Scientist: A loop glutamate on the target, endoribonuclease L-PSP from Burkholderiaceae, sits where the binding loops of our nanobody converge.

The target is: MIKRINPNARASQAVRYGDNFVTGGVVAEDMSEDIVGQTKQVLKVVDDLLADADLTKNNLTRIQIWLSDIANFEGMNSVYDKWVDGSEKPVRATVESKLAHPGYLIEIQAFAYTG

The starting nanobody is: QVQLQESGGGLVQAGGSLTLSCAVSGLTFSTFSFGWFRQAPGKEREFVAAISRFKSRTYYTDSVKGRFTISRDNAKNTVFLQMNSLKPEDTAVYYCAAAFSLPAIPLYIEEEYNYWGQGTQVTVSS

Predicted starting complex, target first:
Amino acid sequence: MIKRINPNARASQAVRYGDNFVTGGVVAEDMSEDIVGQTKQVLKVVDDLLADADLTKNNLTRIQIWLSDIANFEGMNSVYDKWVDGSEKPVRATVESKLAHPGYLIEIQAFAYTG
Amino acid sequence: QVQLQESGGGLVQAGGSLTLSCAVSGLTFSTFSFGWFRQAPGKEREFVAAISRFKSRTYYTDSVKGRFTISRDNAKNTVFLQMNSLKPEDTAVYYCAAAFSLPAIPLYIEEEYNYWGQGTQVTVSS
Repeated sequence: MIKRINPNARASQAVRYGDNFVTGGVVAEDMSEDIVGQTKQVLKVVDDLLADADLTKNNLTRIQIWLSDIANFEGMNSVYDKWVDGSEKPVRATVESKLAHPGYLIEIQAFAYTG
Repeated sequence: QVQLQESGGGLVQAGGSLTLSCAVSGLTFSTFSFGWFRQAPGKEREFVAAISRFKSRTYYTDSVKGRFTISRDNAKNTVFLQMNSLKPEDTAVYYCAAAFSLPAIPLYIEEEYNYWGQGTQVTVSS
């Protein structure tokens, strides 16, 4: 059974399929913010998508992070570390990559399991 | 079921004002961004204004800046478009649209919006 969350003409924002849940790539709505601000926006969307699926951070299995500049790694961690504090920790991969717009500093894709 | 219901359209003289409303149900209002689009006869639908879920930042197409104001009332689950100094070229069907999370590029791309209203006619006579 596949449930598509907030589909638009191009993609779904998240998909639940059986006991699995996956978000699309999440970027900041306000690109004028620095790495700290953009990371906060992105993680808030992840929280909201999990909540819409009746899930929490404790259901996370995998977090994929793309940074436009790896020099932002510690700035991203300053937000991420507080965000996961007190929760079960997913696996995580963080890499440098050009993103779909030069104003994006970070993109996150989240994966969760319900069982 | 998500529903967006526009109201407030009608006939108005050039230079006049109208307020459009968009009543929203079936979603968590505070977690959505909203936009107004319009379509004149024989034209493609075009972006008018948007209001972000983040800090309620607002965005406007150039032709309406200074004349139109978008706002949202979370207590009433309603989005508004205040239209002042109306011109005949503002004549169109106006659509309210909702997006859960938009990329930072740009709230003016209609393919990013998840839900749409049925539209309300605005006619500005000269």

Colleague: That is Glu29, numbering each chain sequentially rather than by an antibody scheme. Nearby are a helix carrying target Asp48 and Asp52, and a loop running from target Asn6 to Arg10. Every structure and outcome here is computed, with no experimental confirmation.

Scientist: The first trial is Ser52Asn + Pro103Ile + Asn114Ser. In the binder, Ser52 hydrogen-bonds to target Glu29, Pro103 grazes that loop, and Asn114 bonds to the backbone of target Asn6 and Pro7. Does predicted affinity rise or fall?

Colleague: It falls, so the start remains our working design. No reliable placement emerges for the variant. Disrupted hydrogen bonds may be responsible, but no single edit can be blamed.

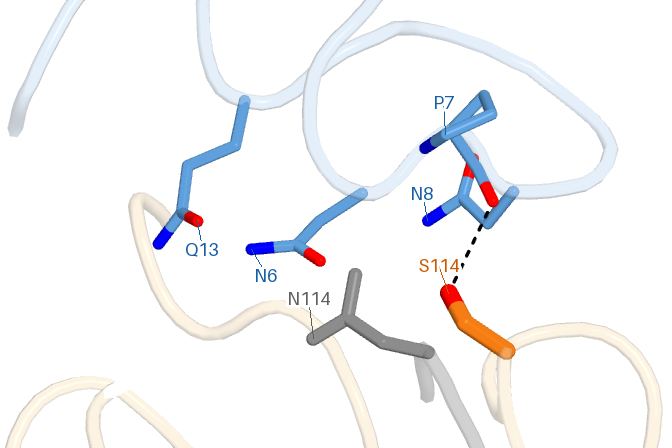
Asn114Ser near target Asn6, Pro7 and Asn8, with the old side chain gray, the new one orange and target residues blue. These views use one predicted model apiece and draw its polar contacts as dashes; some don't hold up in repeat predictions, and the text doesn't count them.

Scientist: In CDR3, Ser101 only brushes target Gln13 and Val45, and Pro106 has no lasting contact. Does Ser101Leu + Pro106Leu hold on as well?

Colleague: Even better, the prediction says, and both edits are kept. Leu101 rests against target Val26 and Glu29, while Leu106 finds no steady partner. Binder Leu102 trades packing for a backbone hydrogen bond to Glu29, and binder Ala104 loses its packing. Covering the nonpolar valine plausibly helps, though removing proline may also reshape the loop.

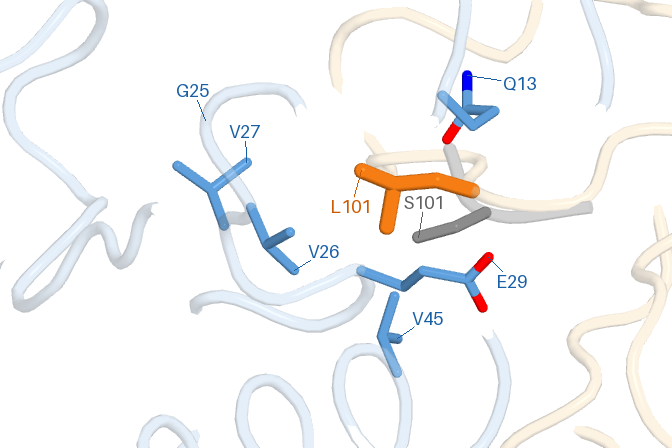
Ser101Leu near target Val26, Val27 and Glu29.

Scientist: Suppose we swap in Thr31Arg + Arg53Ile. Thr31 in CDR1 lies against target Asp48. Arg53 in CDR2 forms a salt bridge with that aspartate, touches target Glu29 and sits near target Lys44. An upgrade?

Colleague: No, a predicted downgrade, so neither stays. The variant's position is too uncertain to read contacts from. Isoleucine cannot form a salt bridge, which may cost more than relieving repulsion from Lys44 gains.

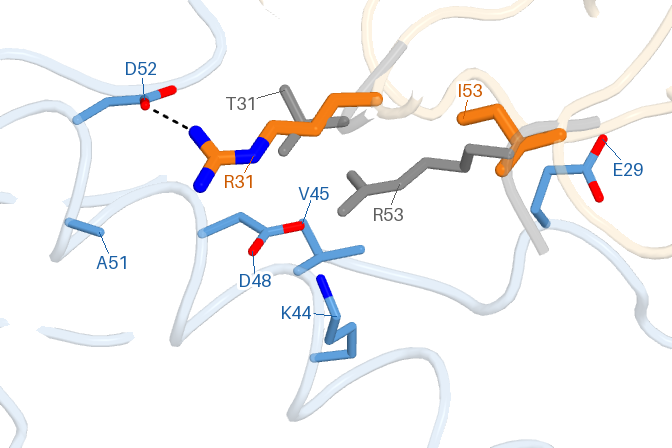
Thr31Arg + Arg53Ile near target Glu29, Lys44, Asp48 and Asp52.

Scientist: Ser33 in CDR1 hydrogen-bonds to target Glu29, and Asn114 still meets target Asn6 and Pro7. Is Ser33Trp + Asn114Tyr an improvement or a regression?

Colleague: A large predicted regression, and it is dropped. There is no trustworthy bound arrangement, but I suspect bulky rings fit poorly where small polar side chains make close hydrogen bonds.

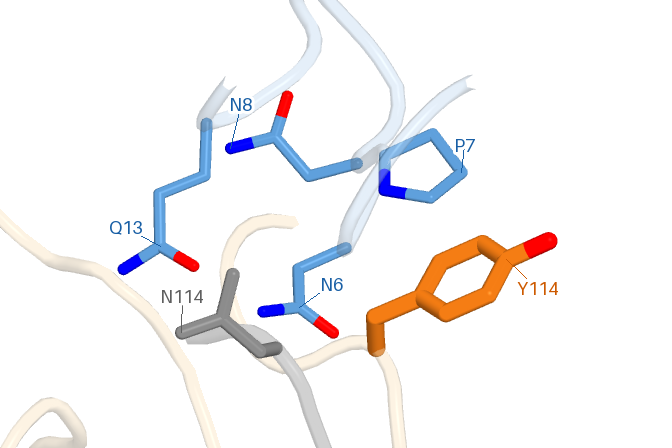
Asn114Tyr near target Asn6, Pro7 and Asn8.

Scientist: Ile105 in CDR3 nestles against target Met31, His101 and Tyr104. Does Ile105Pro compromise binding?

Colleague: No, predicted binding improves, and proline joins the working design. It touches the same residues, so the contacts don't explain the gain. Its ring restricts the backbone and may hold the loop in a suitable shape.

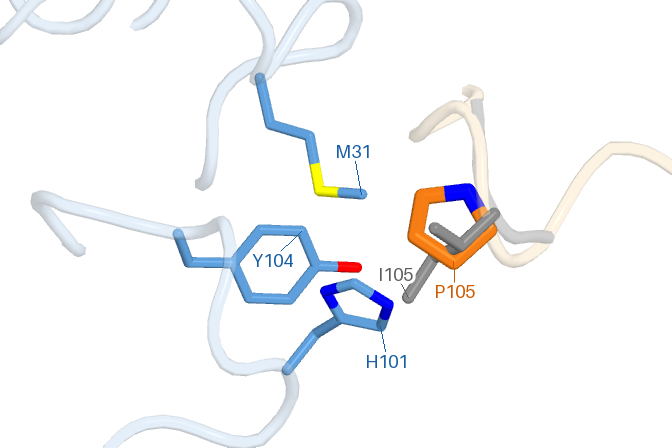
Ile105Pro near target Met31, His101 and Tyr104.

Scientist: Ser52Ile + Leu101Arg replaces the serine bonded to target Glu29 and the leucine covering target Val26. Is affinity lost or gained?

Colleague: Predicted affinity drops sharply, so both are discarded. Arg101 forms salt bridges with target Glu29 and Asp48, but leaves Val26 and approaches the positive target Lys44. Ile52 hardly reaches Glu29, and binder Ser33 loses its bond there too. New charge pairs apparently cannot make up for those hydrogen bonds and that packing.

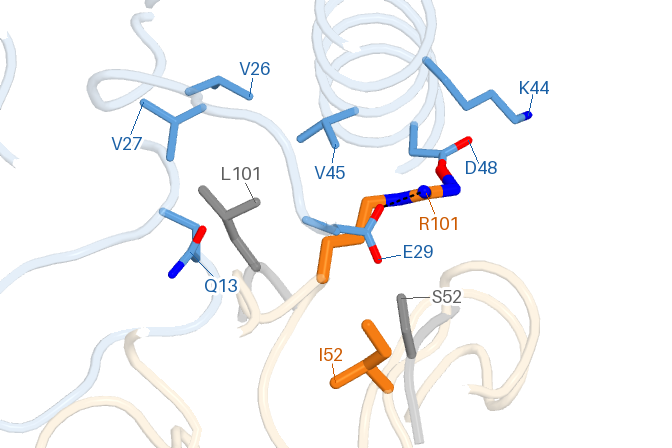
Ser52Ile + Leu101Arg near target Val26, Glu29, Lys44 and Asp48.

Scientist: Thr31 still leans on target Asp48, while Ile109 in CDR3 has no stable contact. Does Thr31Arg + Ile109Leu hold on as well as the working design?

Colleague: Yes, and better in the prediction, so both carry forward. Arg31 keeps the packing and adds salt bridges to target Asp48 and Asp52, while Leu109 stays off the interface. Matching the helix's acidic patch is the likely benefit. That suggests the earlier Thr31Arg pairing suffers from losing Arg53.

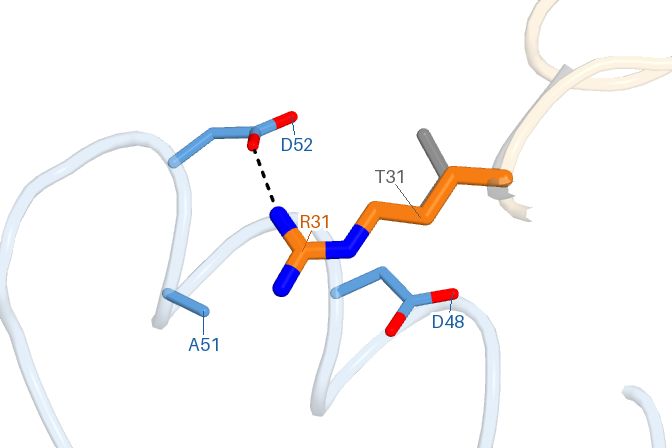
Thr31Arg near target Asp48, Ala51 and Asp52.

Scientist: Ser56 in CDR2 has no consistent target partner. Would Ser56Gly be an upgrade?

Colleague: More of a wash, as modelled, so serine stays. Glycine finds no partner either, which probably explains the indifference.

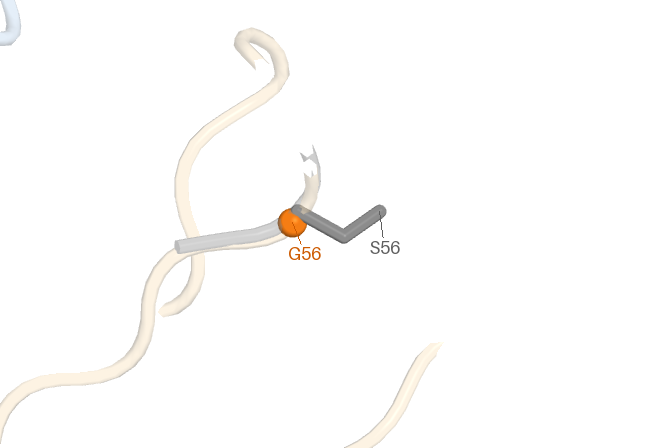
Ser56Gly, with no target residue close enough to draw.

Scientist: Phe54 in CDR2 lies across target Glu29, Gln41, Lys44 and Val45, and Pro105 meets target Met31, His101 and Tyr104. Is Phe54Leu + Pro105Ser an improvement or a regression?

Colleague: A steep computed regression, and we keep neither. Leu54 only skims the surface, and binder Ser33 and Ser52 lose their bonds to Glu29. Ser105 retains Met31 and hydrogen-bonds to Tyr104, but leaves His101. The phenyl ring may brace the junction of loop and helix, although either edit could be costly.

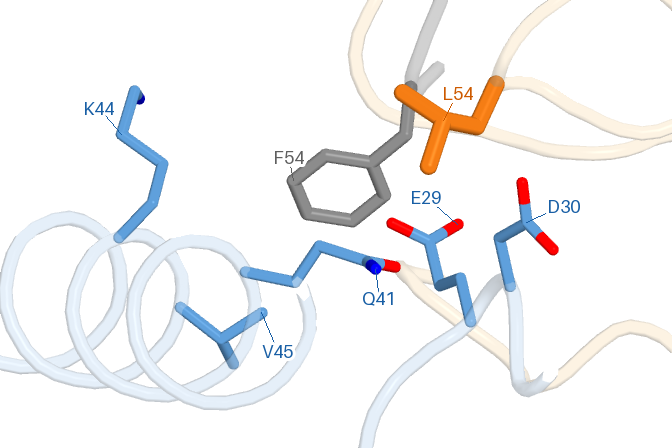
Phe54Leu near target Glu29, Gln41, Lys44 and Val45.

Scientist: In CDR3, Leu107 makes no lasting contact, and Glu112 now just grazes target Asn8 and Arg10. Does Leu107Val + Glu112Gln compromise binding?

Colleague: No, it's a predicted improvement, and both are adopted. Gln112 makes a backbone hydrogen bond with Asn8, while Val107 has no steady partner. The neutral amide may let this stretch settle against the target loop, but its effect isn't isolated.

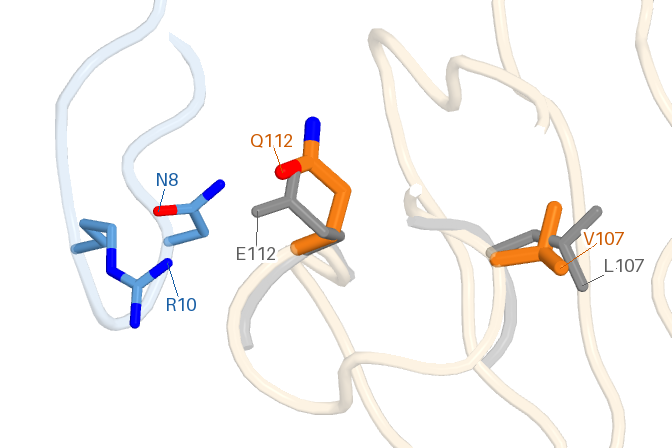
Leu107Val + Glu112Gln, shown with target Asn8 and Arg10.

Scientist: Binder Pro103 rests on target Val27 and Tyr104, and binder Ala104 pairs backbone to backbone with target Glu29. Does Pro103Leu + Ala104Pro gain or lose affinity?

Colleague: It is predicted to lose a great deal, so the working design stands. Leu103 keeps only Val27. Pro104 touches Glu29, but proline has no amide hydrogen to donate, a likely reason the backbone bond disappears. Binder Phe54 and Leu101 also lose packing.

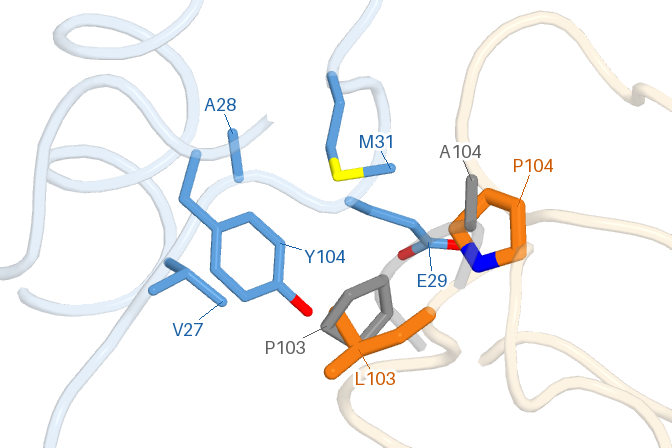
Pro103Leu + Ala104Pro near target Val27, Glu29 and Tyr104.

Scientist: Leu102 has its backbone bond to target Glu29, and Tyr113, further along CDR3, brushes target Asn8. Does Leu102Val + Tyr113Met hold on as well?

Colleague: No, far less well in the prediction, so it is set aside. Both positions keep their contacts, but binder Leu101 slips from target Val26 to Glu29, and binder Gln112 loses its bond to Asn8. The damage may be indirect, through the shape of CDR3.

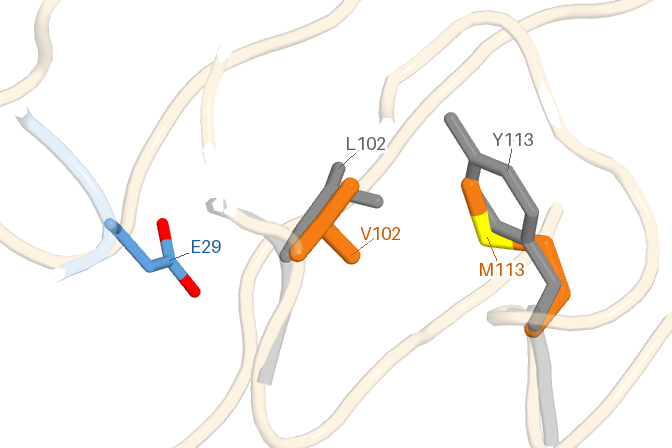
Leu102Val + Tyr113Met, shown with target Glu29.

Scientist: Suppose we take Arg53Gly + Phe54Ile. Arg53 pairs with target Asp48, and Phe54 spans target Glu29 and the helix. Would that be an upgrade?

Colleague: No, a major predicted downgrade, and both originals stay. Gly53 loses the salt bridge, Ile54 reaches only target Gln41, and binder Ser52 lets go of Glu29. Like leucine, isoleucine seems a poor substitute for the broad ring, though neither is tried alone.

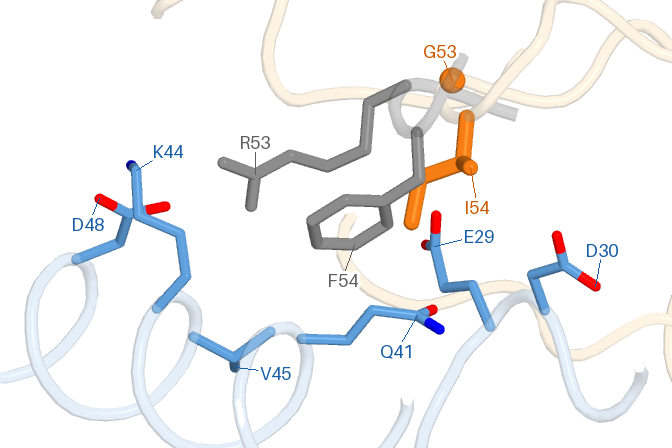
Arg53Gly + Phe54Ile near target Glu29, Gln41 and Asp48.

Scientist: Arg57 in CDR2 forms a salt bridge with target Asp30 and hydrogen-bonds to target Ser32. Leu102 bonds to target Glu29, and Tyr115 skims target Asn6. Is Arg57Asn + Leu102Asn + Tyr115Phe an improvement or a regression?

Colleague: A large modelled regression, so none is kept. Asn57 offers only a hydrogen bond to Asp30, while the other positions' contacts are unchanged. Losing the positive charge beside this acidic loop is a plausible cause, but replacing Leu102 may again matter.

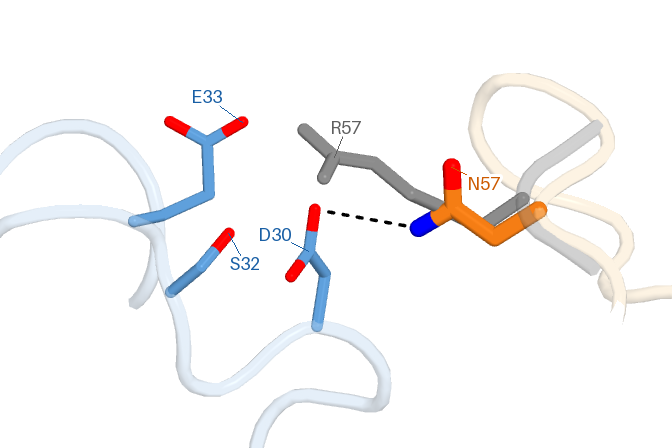
Arg57Asn near target Asp30, Ser32 and Glu33.

Scientist: Phe32 in CDR1 scarcely reaches target Asn6, and binder Leu106 grazes target Tyr104. Does Phe32Tyr + Leu106Arg compromise binding?

Colleague: No, predicted binding matches the working design, which stays unchanged. Tyr32 hydrogen-bonds to Asn6 and Arg106 to Tyr104, but Arg106 also nears target Arg10. Repulsion, or the cost of stripping water from polar groups, may cancel the benefit.

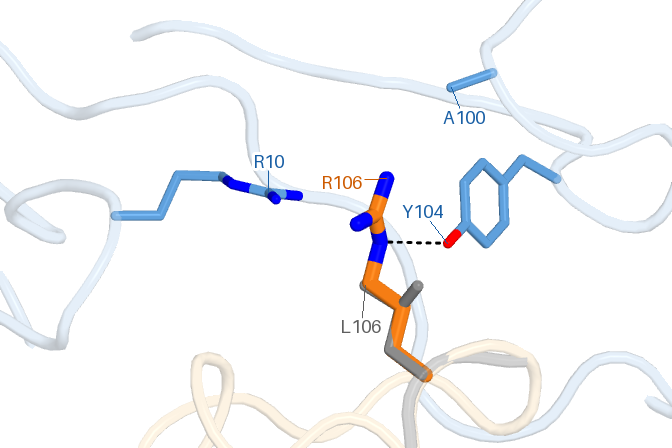
Leu106Arg near target Arg10, Ala100 and Tyr104.

Scientist: Lys55 in CDR2 forms a salt bridge with target Glu33. Phe100 in CDR3 sits among target Asn6, Gln13, Asp48 and Leu49. Does Lys55Tyr + Phe100Trp lose or gain affinity?

Colleague: Expected affinity falls heavily, and the pair is dropped. Tyr55 lies against target Asp30 and Glu33 without the salt bridge, and Trp100 reaches no new partners. The missing charge is my first suspect, though tryptophan's bulk could contribute.

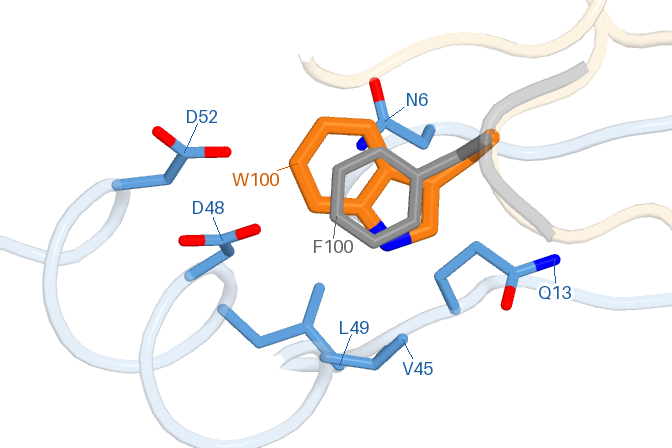
Phe100Trp near target Asn6, Gln13, Asp48 and Leu49.

Scientist: Arg31 pairs with target Asp48 and Asp52, Arg57 meets target Asp30 and Ser32, and Phe100 occupies that same niche. Does Arg31His + Arg57Lys + Phe100Tyr hold on as well?

Colleague: Better still, by prediction, and all three enter the working design. His31 hydrogen-bonds to Asp48 and Asp52, and Lys57 preserves arginine's salt bridge and hydrogen bond. Tyr100 packs against target Gln13, Val45, Asp48 and Leu49, adding hydrogen bonds to Asp52 and the backbone of Asp48 and Leu49. Its hydroxyl plausibly anchors the ring to the helix, but the credit belongs to the set.

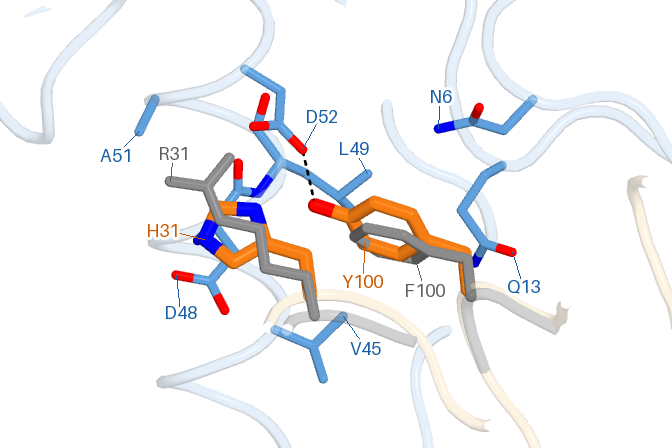
Arg31His + Phe100Tyr near target Asp48, Leu49 and Asp52.

Scientist: Suppose we swap in Leu101Phe + Tyr115Arg. Leu101 covers target Val26, and Tyr115 now rests on target Asn6 and hydrogen-bonds to it. An upgrade?

Colleague: No, a severe predicted downgrade, so neither is retained. Phe101 keeps Val26 and adds target Val27 and Glu29, but Arg115 only grazes target Pro7. Binder Glu111 and Asn114 lose packing on that same Asn6 loop, and binder Tyr100 leaves target Val45. Those losses seem to outweigh the larger ring's added contact.

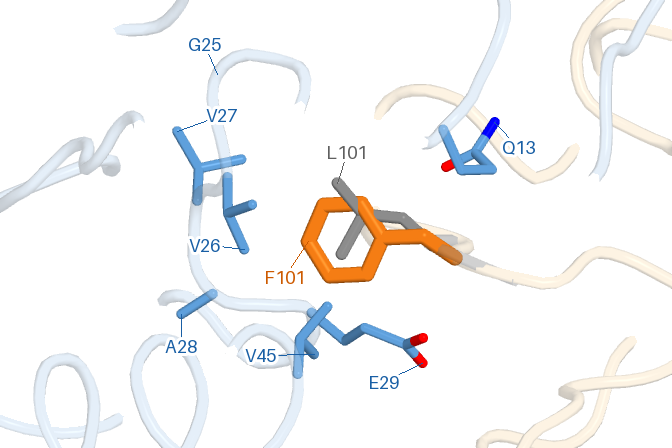
Leu101Phe near target Val26, Val27, Glu29 and Val45.

Scientist: Which design comes out best overall?

Colleague: The one carrying Thr31His + Arg57Lys + Phe100Tyr + Ser101Leu + Ile105Pro + Pro106Leu + Leu107Val + Ile109Leu + Glu112Gln. Its predicted binding is far better than the start's, and its interface is modelled with confidence.

Its sequence is: QVQLQESGGGLVQAGGSLTLSCAVSGLTFSHFSFGWFRQAPGKEREFVAAISRFKSKTYYTDSVKGRFTISRDNAKNTVFLQMNSLKPEDTAVYYCAAAYLLPAPLVYLEEQYNYWGQGTQVTVSS

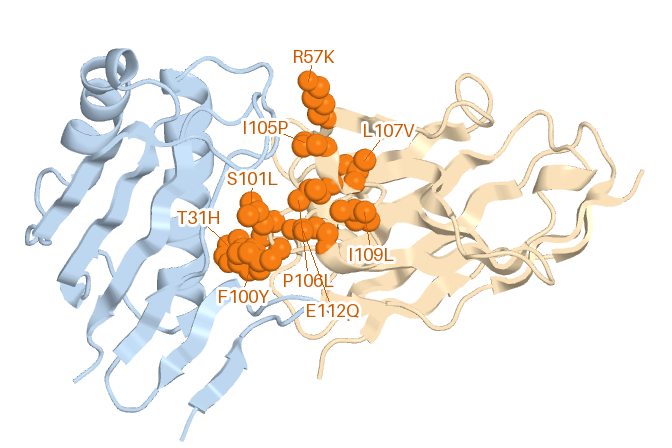
The whole final complex, with the target pale blue, the binder pale orange and side chains that differ from the start as orange spheres.

Scientist: So what does this target want from a binder?

Colleague: The predictions favor surrounding target Glu29 with small hydroxyl side chains at binder positions 33 and 52 and backbone bonds from 102 and 104, while Phe54 reaches across to the helix. They favor positive residues at 53, 55 and 57, facing target Asp48, Glu33 and Asp30 respectively, with a hydrogen-bond donor at 31 and tyrosine at 100 for the helix's aspartates. In CDR3, leucine at 101 and prolines at 103 and 105 supply compact nonpolar packing, while Glu111, Gln112, Asn114 and Tyr115 hydrogen-bond along the target's Asn6 loop.

Since most edits come in groups, the cautions are inferences. The predictions argue against enlarging the serines at 33 and 52, removing CDR2's positive charges or its phenyl ring, putting proline at 104, or replacing Leu102. They also disfavor gaining new contacts at the expense of the existing hydrogen bonds around Glu29 and Asn6.